Designing a minibinder against a mycobacterial ESAT-6-like protein

Target, an ESAT-6-like protein from Mycobacteriaceae (possibly one domain of it): MPQPIKVDPQELAHLAGRIRDSADALRDGHRSTAATADDAQSGLAGRSARSIDGRTQRLRTATAELHRVLTSQADALSSAAAAYARTEENNRVQVESLDPTTL

Starting binder, 88 residues: MSKIDKFIEKLEKRHEKAEEKGEDAGVKAGLIDGIELLKIYKIVSKVMPEKTVKKFVKKLVKKEKEKAKEDGNEELEELFEEMMEILS

Structure prediction before any mutation:
Amino acid sequence: MPQPIKVDPQELAHLAGRIRDSADALRDGHRSTAATADDAQSGLAGRSARSIDGRTQRLRTATAELHRVLTSQADALSSAAAAYARTEENNRVQVESLDPTTL
Amino acid sequence: MSKIDKFIEKLEKRHEKAEEKGEDAGVKAGLIDGIELLKIYKIVSKVMPEKTVKKFVKKLVKKEKEKAKEDGNEELEELFEEMMEILS
């Protein structure tokens, strides 16, 4: 049968960092794409410009939505890591404060 | 090289050709969007379940395919169909 998974606060914090890096990479990648699309729009008017704007706006919305979701997940993992680290420190301090002659 | 990496390279080469020939802005924009969608897949699948990411990206590719069809761009339509197959 599978063993219970032990929580390692440093692994949680590391994963949160990877998720934030992915969120930043999405934002930066879209900014690069938008700049290239703006270059393609130069000299256009009317319907063609609106059509290209619509495509860029859809991807802007999608990457912003993904950025929000990933950042929220990373924040939750960071908070969990901090909470587990506090519990471990509190347990250590409590054990160290015990008087062995009373146990 | 992964199928995703090979297809990104294919789209990048096609975009370079479109720029050199001064092709229609819609063709160039569609190729740029296709490249970004595959890069989104690569980035997000590092930290989210592959099945979830494929489903999300396929919906966006489908919208790009529909736009290519509306514009009468058979080549882009075929490229986006191929992308959907790779993401299946």

The site was a largely helical face of the target. In the starting model, binder helix 2 ran from target L44 and I52 past L59 and L26 to I19, while binder helix 3 faced target R55, R58 and L66. All structures and binding outcomes here were computed, and none was measured in an assay. Each round applied changes to the baseline, the best binder up to that point.

Round 1. D33S replaced a helix 2 aspartate that rested against target L59. With this change, binding was predicted to improve. The serine contacted target R55, as did the side chain of binder E64, although binder G26 lost its backbone hydrogen bond to R55 and binder L60 left target R58. Removing a charge from beside a leucine probably helped. D33S entered the baseline.

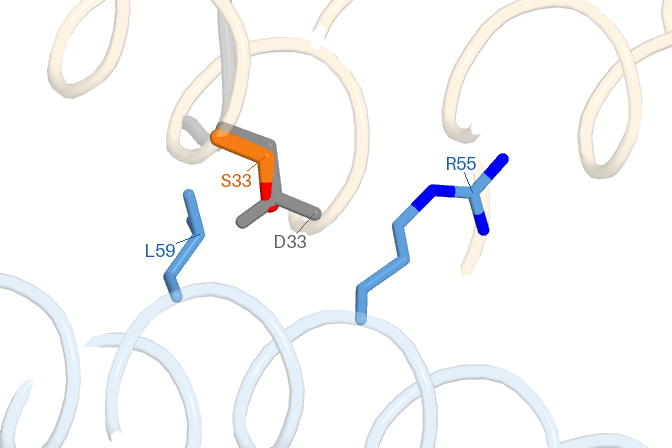
D33S near target R55 and L59, with the old side chain gray, the new one orange and target residues blue. These views use one predicted model apiece and draw its polar contacts as dashes; the text follows the consensus of the predictions, so the two can differ.

Round 2. K46V altered a helix 2 residue that had a backbone hydrogen bond to target R18. Set against the baseline, the variant was predicted to bind more weakly. That bond survived, and binder E64 gained a backbone hydrogen bond to target R55, so the contacts did not explain the loss. Valine may simply have suited the helix less well. K46 stayed.

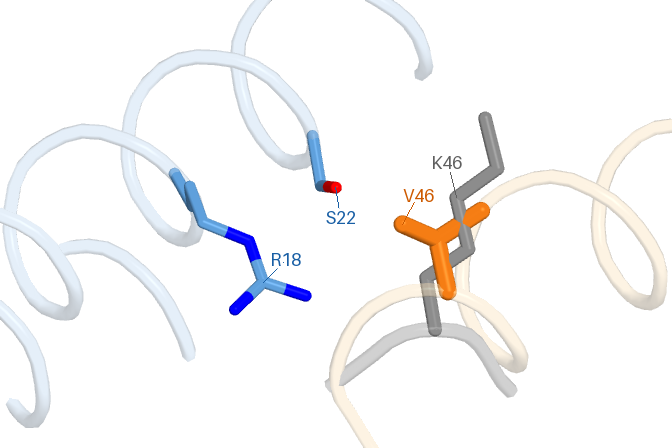
K46V with target R18 and S22.

Round 3. A25K+A29F+V44I enlarged three helix 2 residues. A25 had grazed target A40, L44 and I52, A29 had packed against target I52, and V44 against target L26. In predicted binding, this was a step backward. K25 lay on target A40 and L44 and hydrogen-bonded to the S42 backbone, F29 spread over target T33, A37, I52 and R55, and I44 added target L66. However, binder I32 left target T33, and binder D71 lost its salt bridge to target R55. The added bulk may have displaced useful contacts, though no single change could be blamed. All were dropped.

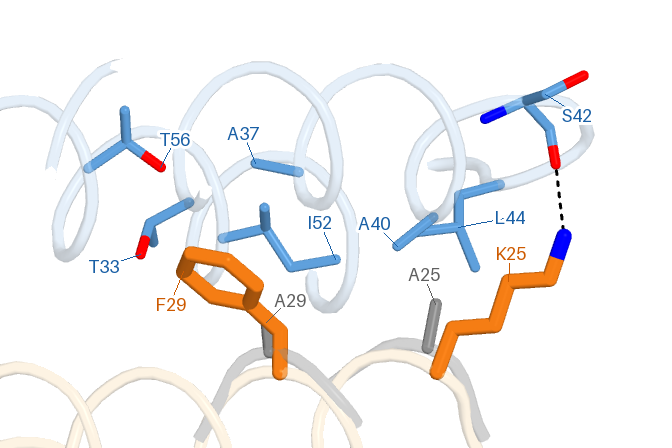
A29F and A25K among target T33, A37, A40, S42, L44 and I52.

Round 4. I40E+A68E introduced glutamates in helices 2 and 3. I40 had packed against target L26 and T63, while A68 had only brushed target R55. The variant was predicted to bind far worse. E40 stayed against L26 and hydrogen-bonded to T63. E68 formed a salt bridge with R55, but binder E64, K67 and D71 lost contacts with that arginine. Burying a carboxylate against leucine was a likely cost, although the changes were not separated. Neither was kept.

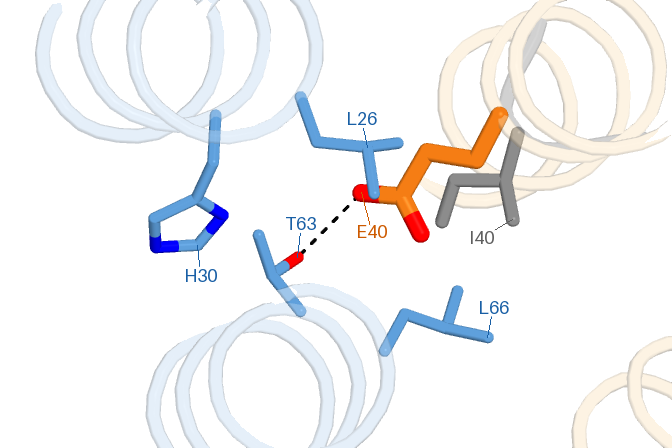
I40E with target L26, H30, T63 and L66.

Round 5. G26A+K67E+D71E changed one position in helix 2 and two in helix 3. G26 had skimmed target I52 and R55, K67 had lain against target S51 and R55, and D71 had a salt bridge to R55. Predicted affinity rose relative to the baseline. E67 formed a salt bridge with target R58, and the longer E71 kept the bridge to R55 while hydrogen-bonding to S51. A26 made only light contact. Trading lysine for glutamate plausibly suited the arginines, and alanine may have steadied the helix, but the credit belonged to the set. All three were carried forward.

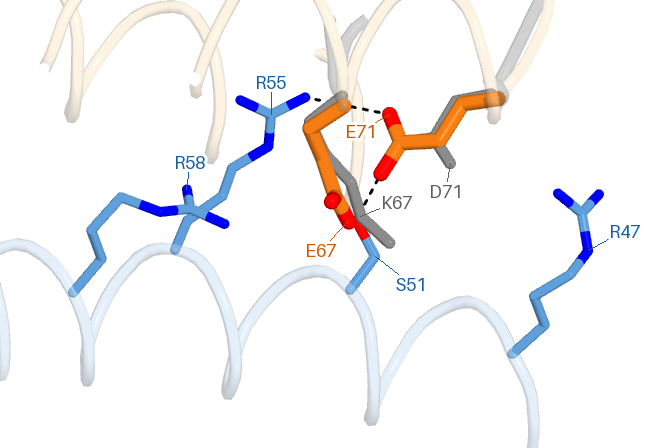
K67E and D71E with target S51, R55 and R58.

Round 6. I4V shortened a helix 1 residue that had no lasting contact with the target. With it introduced, binding was predicted to stay about the same. The valine was equally detached, which probably explained the indifference. The baseline kept I4.

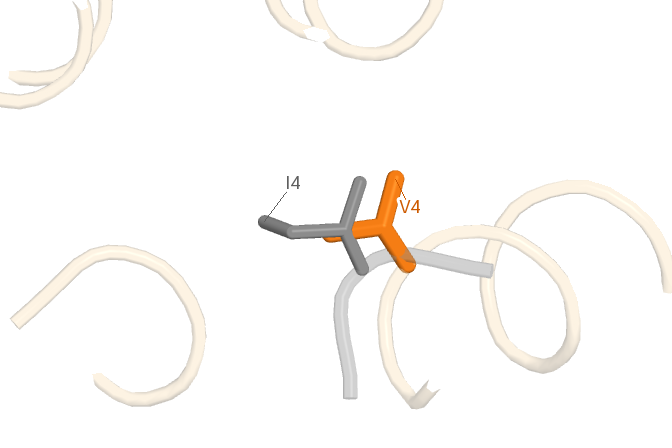
I4V, with no target residue near enough to be drawn.

Round 7. S33Y+L76T+F80M changed S33, which had lightly touched target R55 and L59, and two helix 4 residues that had grazed R55. The variant and the baseline were predicted to bind about equally. Y33 packed against target R55, T56 and L59 and hydrogen-bonded to T56 and the I52 backbone. T76 remained marginal, M80 lost touch, and binder E36 lost a hydrogen bond to the target H30 backbone. The tyrosine's gains may have been offset by that loss or by the helix 4 changes. None was adopted.

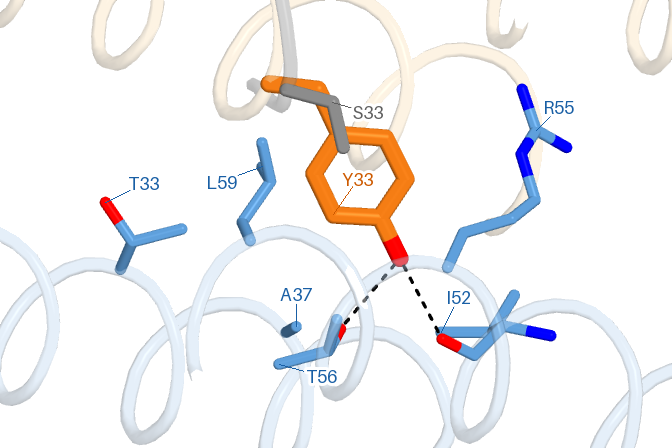
S33Y with target I52, R55, T56 and L59.

Round 8. S33D+I43M+E67Q acted on helices 2 and 3. S33 had brushed target R55 and L59, I43 had covered target S22, A25 and L26, and E67 had lain on R55 with a salt bridge to target R58. For predicted binding, this was a large step backward. D33 pressed on R55 and L59, M43 no longer reached S22, and Q67 made hydrogen bonds to target S51 and R58 in place of the bridge. Binder A29, E36 and I40 also lost contacts. The aspartate was a suspect after round 1, but any of the changes could have contributed. The set was discarded.

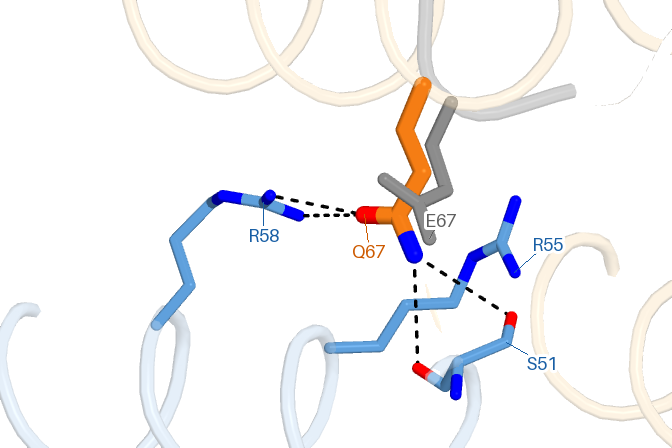
E67Q with target S51, R55 and R58.

Round 9. E64N replaced a helix 3 glutamate that had salt bridges to target R55 and R58. The variant was modelled as a weaker binder. N64 managed only a hydrogen bond to R58, and the backbone of binder A26 picked up R55. A shorter, neutral side chain apparently could not replace a carboxylate between the arginines. E64 was retained.

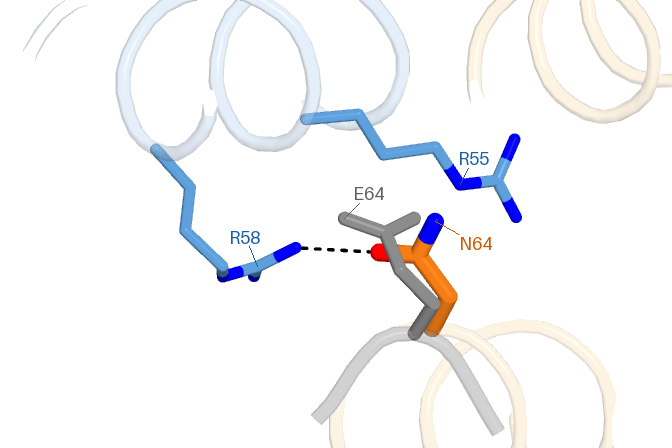
E64N with target R55 and R58.

Round 10. S33T added a methyl group to the serine that had barely reached target R55 and L59. Computed affinity went up. The threonine packed against L59, binder I32 reached target A37, and binder E64 gained a backbone hydrogen bond to R55. Binder E67 traded its salt bridge with target R58 for packing, and binder L60 left R58. The methyl probably gave L59 a nonpolar partner without bringing back a charge. S33T joined the baseline.

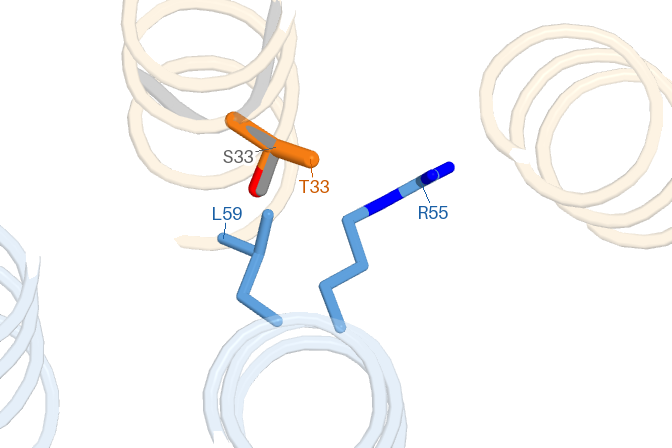
S33T with target R55 and L59.

Round 11. T33D put aspartate in place of the binder threonine resting on target L59. With this change, binding was predicted to weaken sharply. D33 contacted L59 and target R55 but formed no salt bridge, and the new contacts of binder I32 and E64 from round 10 disappeared. Made alone, the change supported the idea that a carboxylate here gave up water without adequate compensation. The threonine stayed.

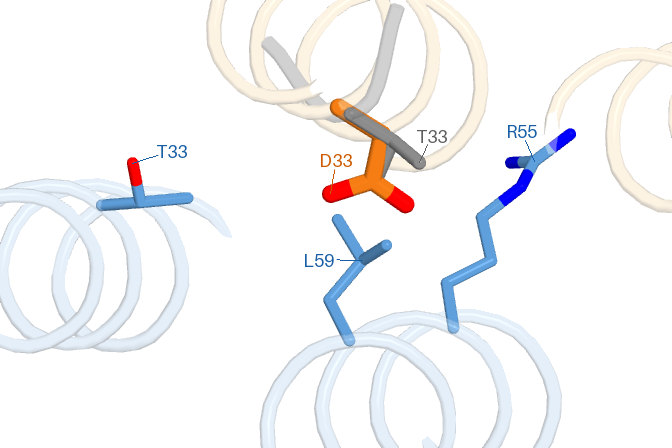
Binder T33D with target T33, R55 and L59.

Round 12. I32H replaced a helix 2 isoleucine that lay across target T33, T36 and A37. Against the baseline, the variant was expected to bind much more weakly. The histidine packed against and hydrogen-bonded to target T33 but lost T36 and A37. Binder E36 also came away from target H30, and binder I40 from target T63. The flat, polar ring seemed to fit this patch poorly and to unsettle the helix's other contacts. I32 was kept.

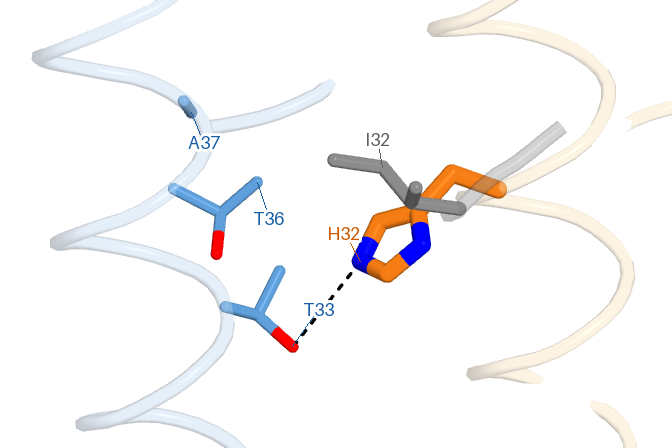
I32H with target T33, T36 and A37.

Round 13. A26S+E64F changed A26, which had grazed target S48, S51 and I52, and E64, which had salt bridges to target R55 and R58 and a backbone hydrogen bond to R55. In terms of predicted binding, the pair was a setback. S26 only brushed I52. F64 packed against R55, R58 and target L59 without the polar bonds, and binder K63 sat close to the like-charged R58, although binder E67 regained its bridge there. As in round 9, losing the charge at 64 was a likely cause, with the serine's share unknown. Both were dropped.

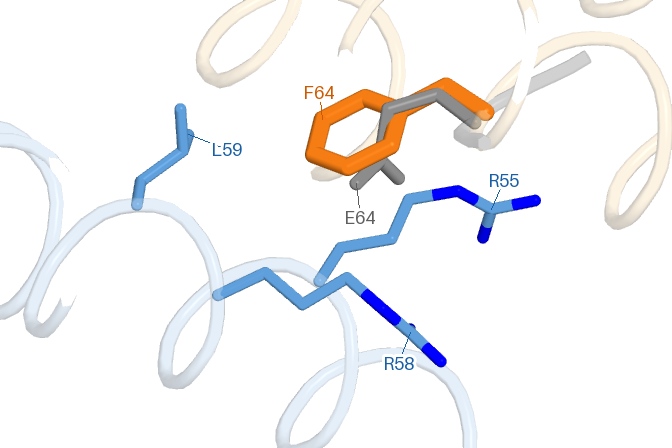
E64F with target R55, R58 and L59.

Round 14. G30Y+L37Y+E67N placed two tyrosines in helix 2 and an asparagine in helix 3. G30 had skimmed target R55, L37 had packed against target L59, and E67 against target R58. The variant was predicted to bind far worse. It could not be placed on the target reliably, so there were no new contacts to interpret. The rings may have crowded the interface, but that was a guess. The baseline stood.

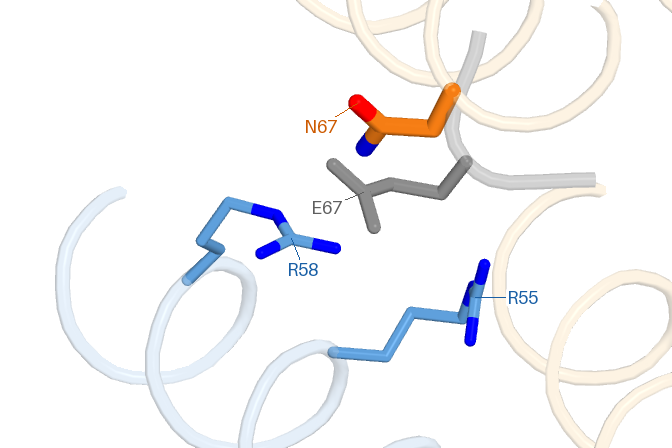
E67N with target R55 and R58.

Round 15. F7M+T33D combined a change at F7, a helix 1 residue with no stable target contact, with replacement of the binder threonine on target L59. Predicted affinity fell steeply. M7 stayed off the target and D33 lay against L59. Binder I32 and E64 lost the same contacts as in round 11, though binder E67 gained a salt bridge to target R55. Since T33D alone had also caused a large drop, it probably accounted for this one. Neither change was retained.

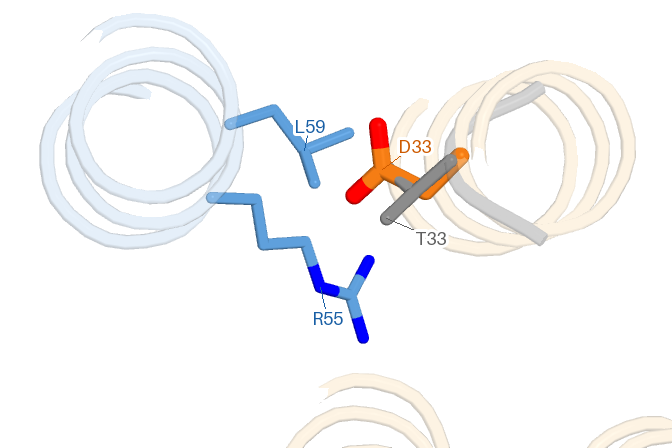
T33D with target R55 and L59.

Round 16. I4V was tried on the current baseline, where I4 still had no persistent target contact. Binding was predicted to remain about level. The valine again stayed clear of the target, consistent with a position that mattered little to the interface. It was not adopted.

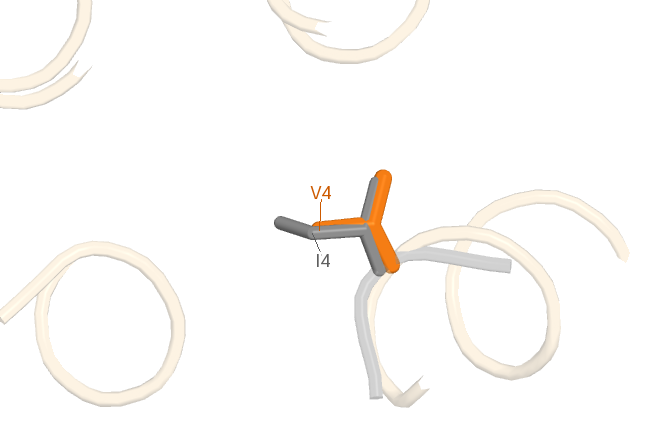
I4V, shown without target residues because none lay close enough.

Round 17. I4V+A29G paired that helix 1 change with removal of a helix 2 methyl group that had packed against target I52. Compared with the baseline, the variant was predicted to bind tighter. V4 made no steady contact, G29 only grazed target I52 and R55, and binder T33 now packed against R55 as well. Because I4V alone had been neutral, A29G was the probable source of the gain, perhaps by letting helix 2 settle closer. Both changes were kept.

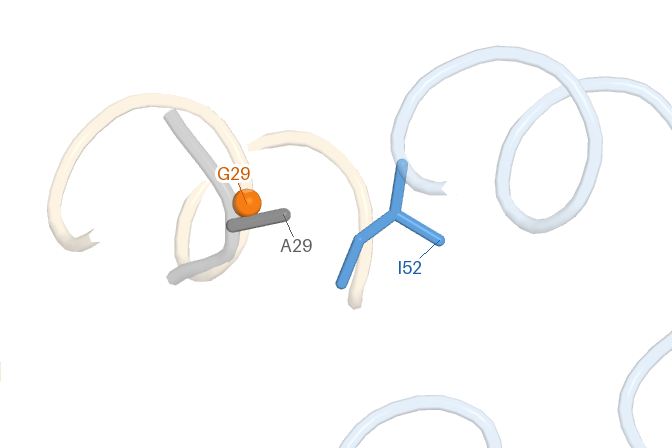
A29G with target I52.

The round 17 variant was the best overall. It carried I4V+G26A+A29G+D33T+K67E+D71E, had a confidently modelled interface, and was predicted to bind far better than the starting design.

Final binder: MSKVDKFIEKLEKRHEKAEEKGEDAAVKGGLITGIELLKIYKIVSKVMPEKTVKKFVKKLVKKEKEEAKEEGNEELEELFEEMMEILS

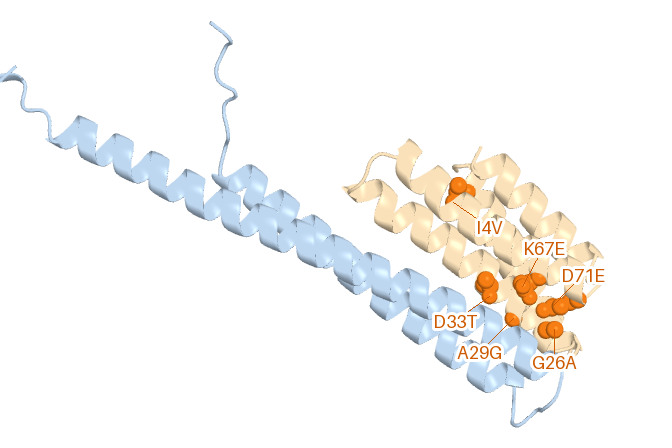
The final complex, with the target pale blue, the binder pale orange and side chains that differ from the start as orange spheres.

The predictions favored a mostly nonpolar stripe along binder helix 2. I32 covered target T33, T36 and A37, L37 met target L59, and I40, I43 and V44 gathered around target L26. Binder V47, M48 and F56 extended the packing to target I19, L70 and L66, while binder E36 hydrogen-bonded to target H30 and T33, though these four were never varied. Binder position 33, beside target L59, did best with a small, uncharged threonine, and position 29, beside target I52, with glycine. On helix 3, the predictions favored acidic side chains facing target R55 and R58, most clearly E64, with E67 and E71 supported as part of a set.

The clearest things to avoid, on these predictions, were aspartate at binder position 33, histidine at 32, loss of the charge at 64 and valine at 46. Glutamate at 40 and aromatic rings at 29, 30 and 37 also appeared in variants predicted to bind worse, but only alongside other changes. Extra contacts alone did not ensure a predicted gain: the target favored close, uncharged packing at its leucines and negative charge placed to pair with its arginines.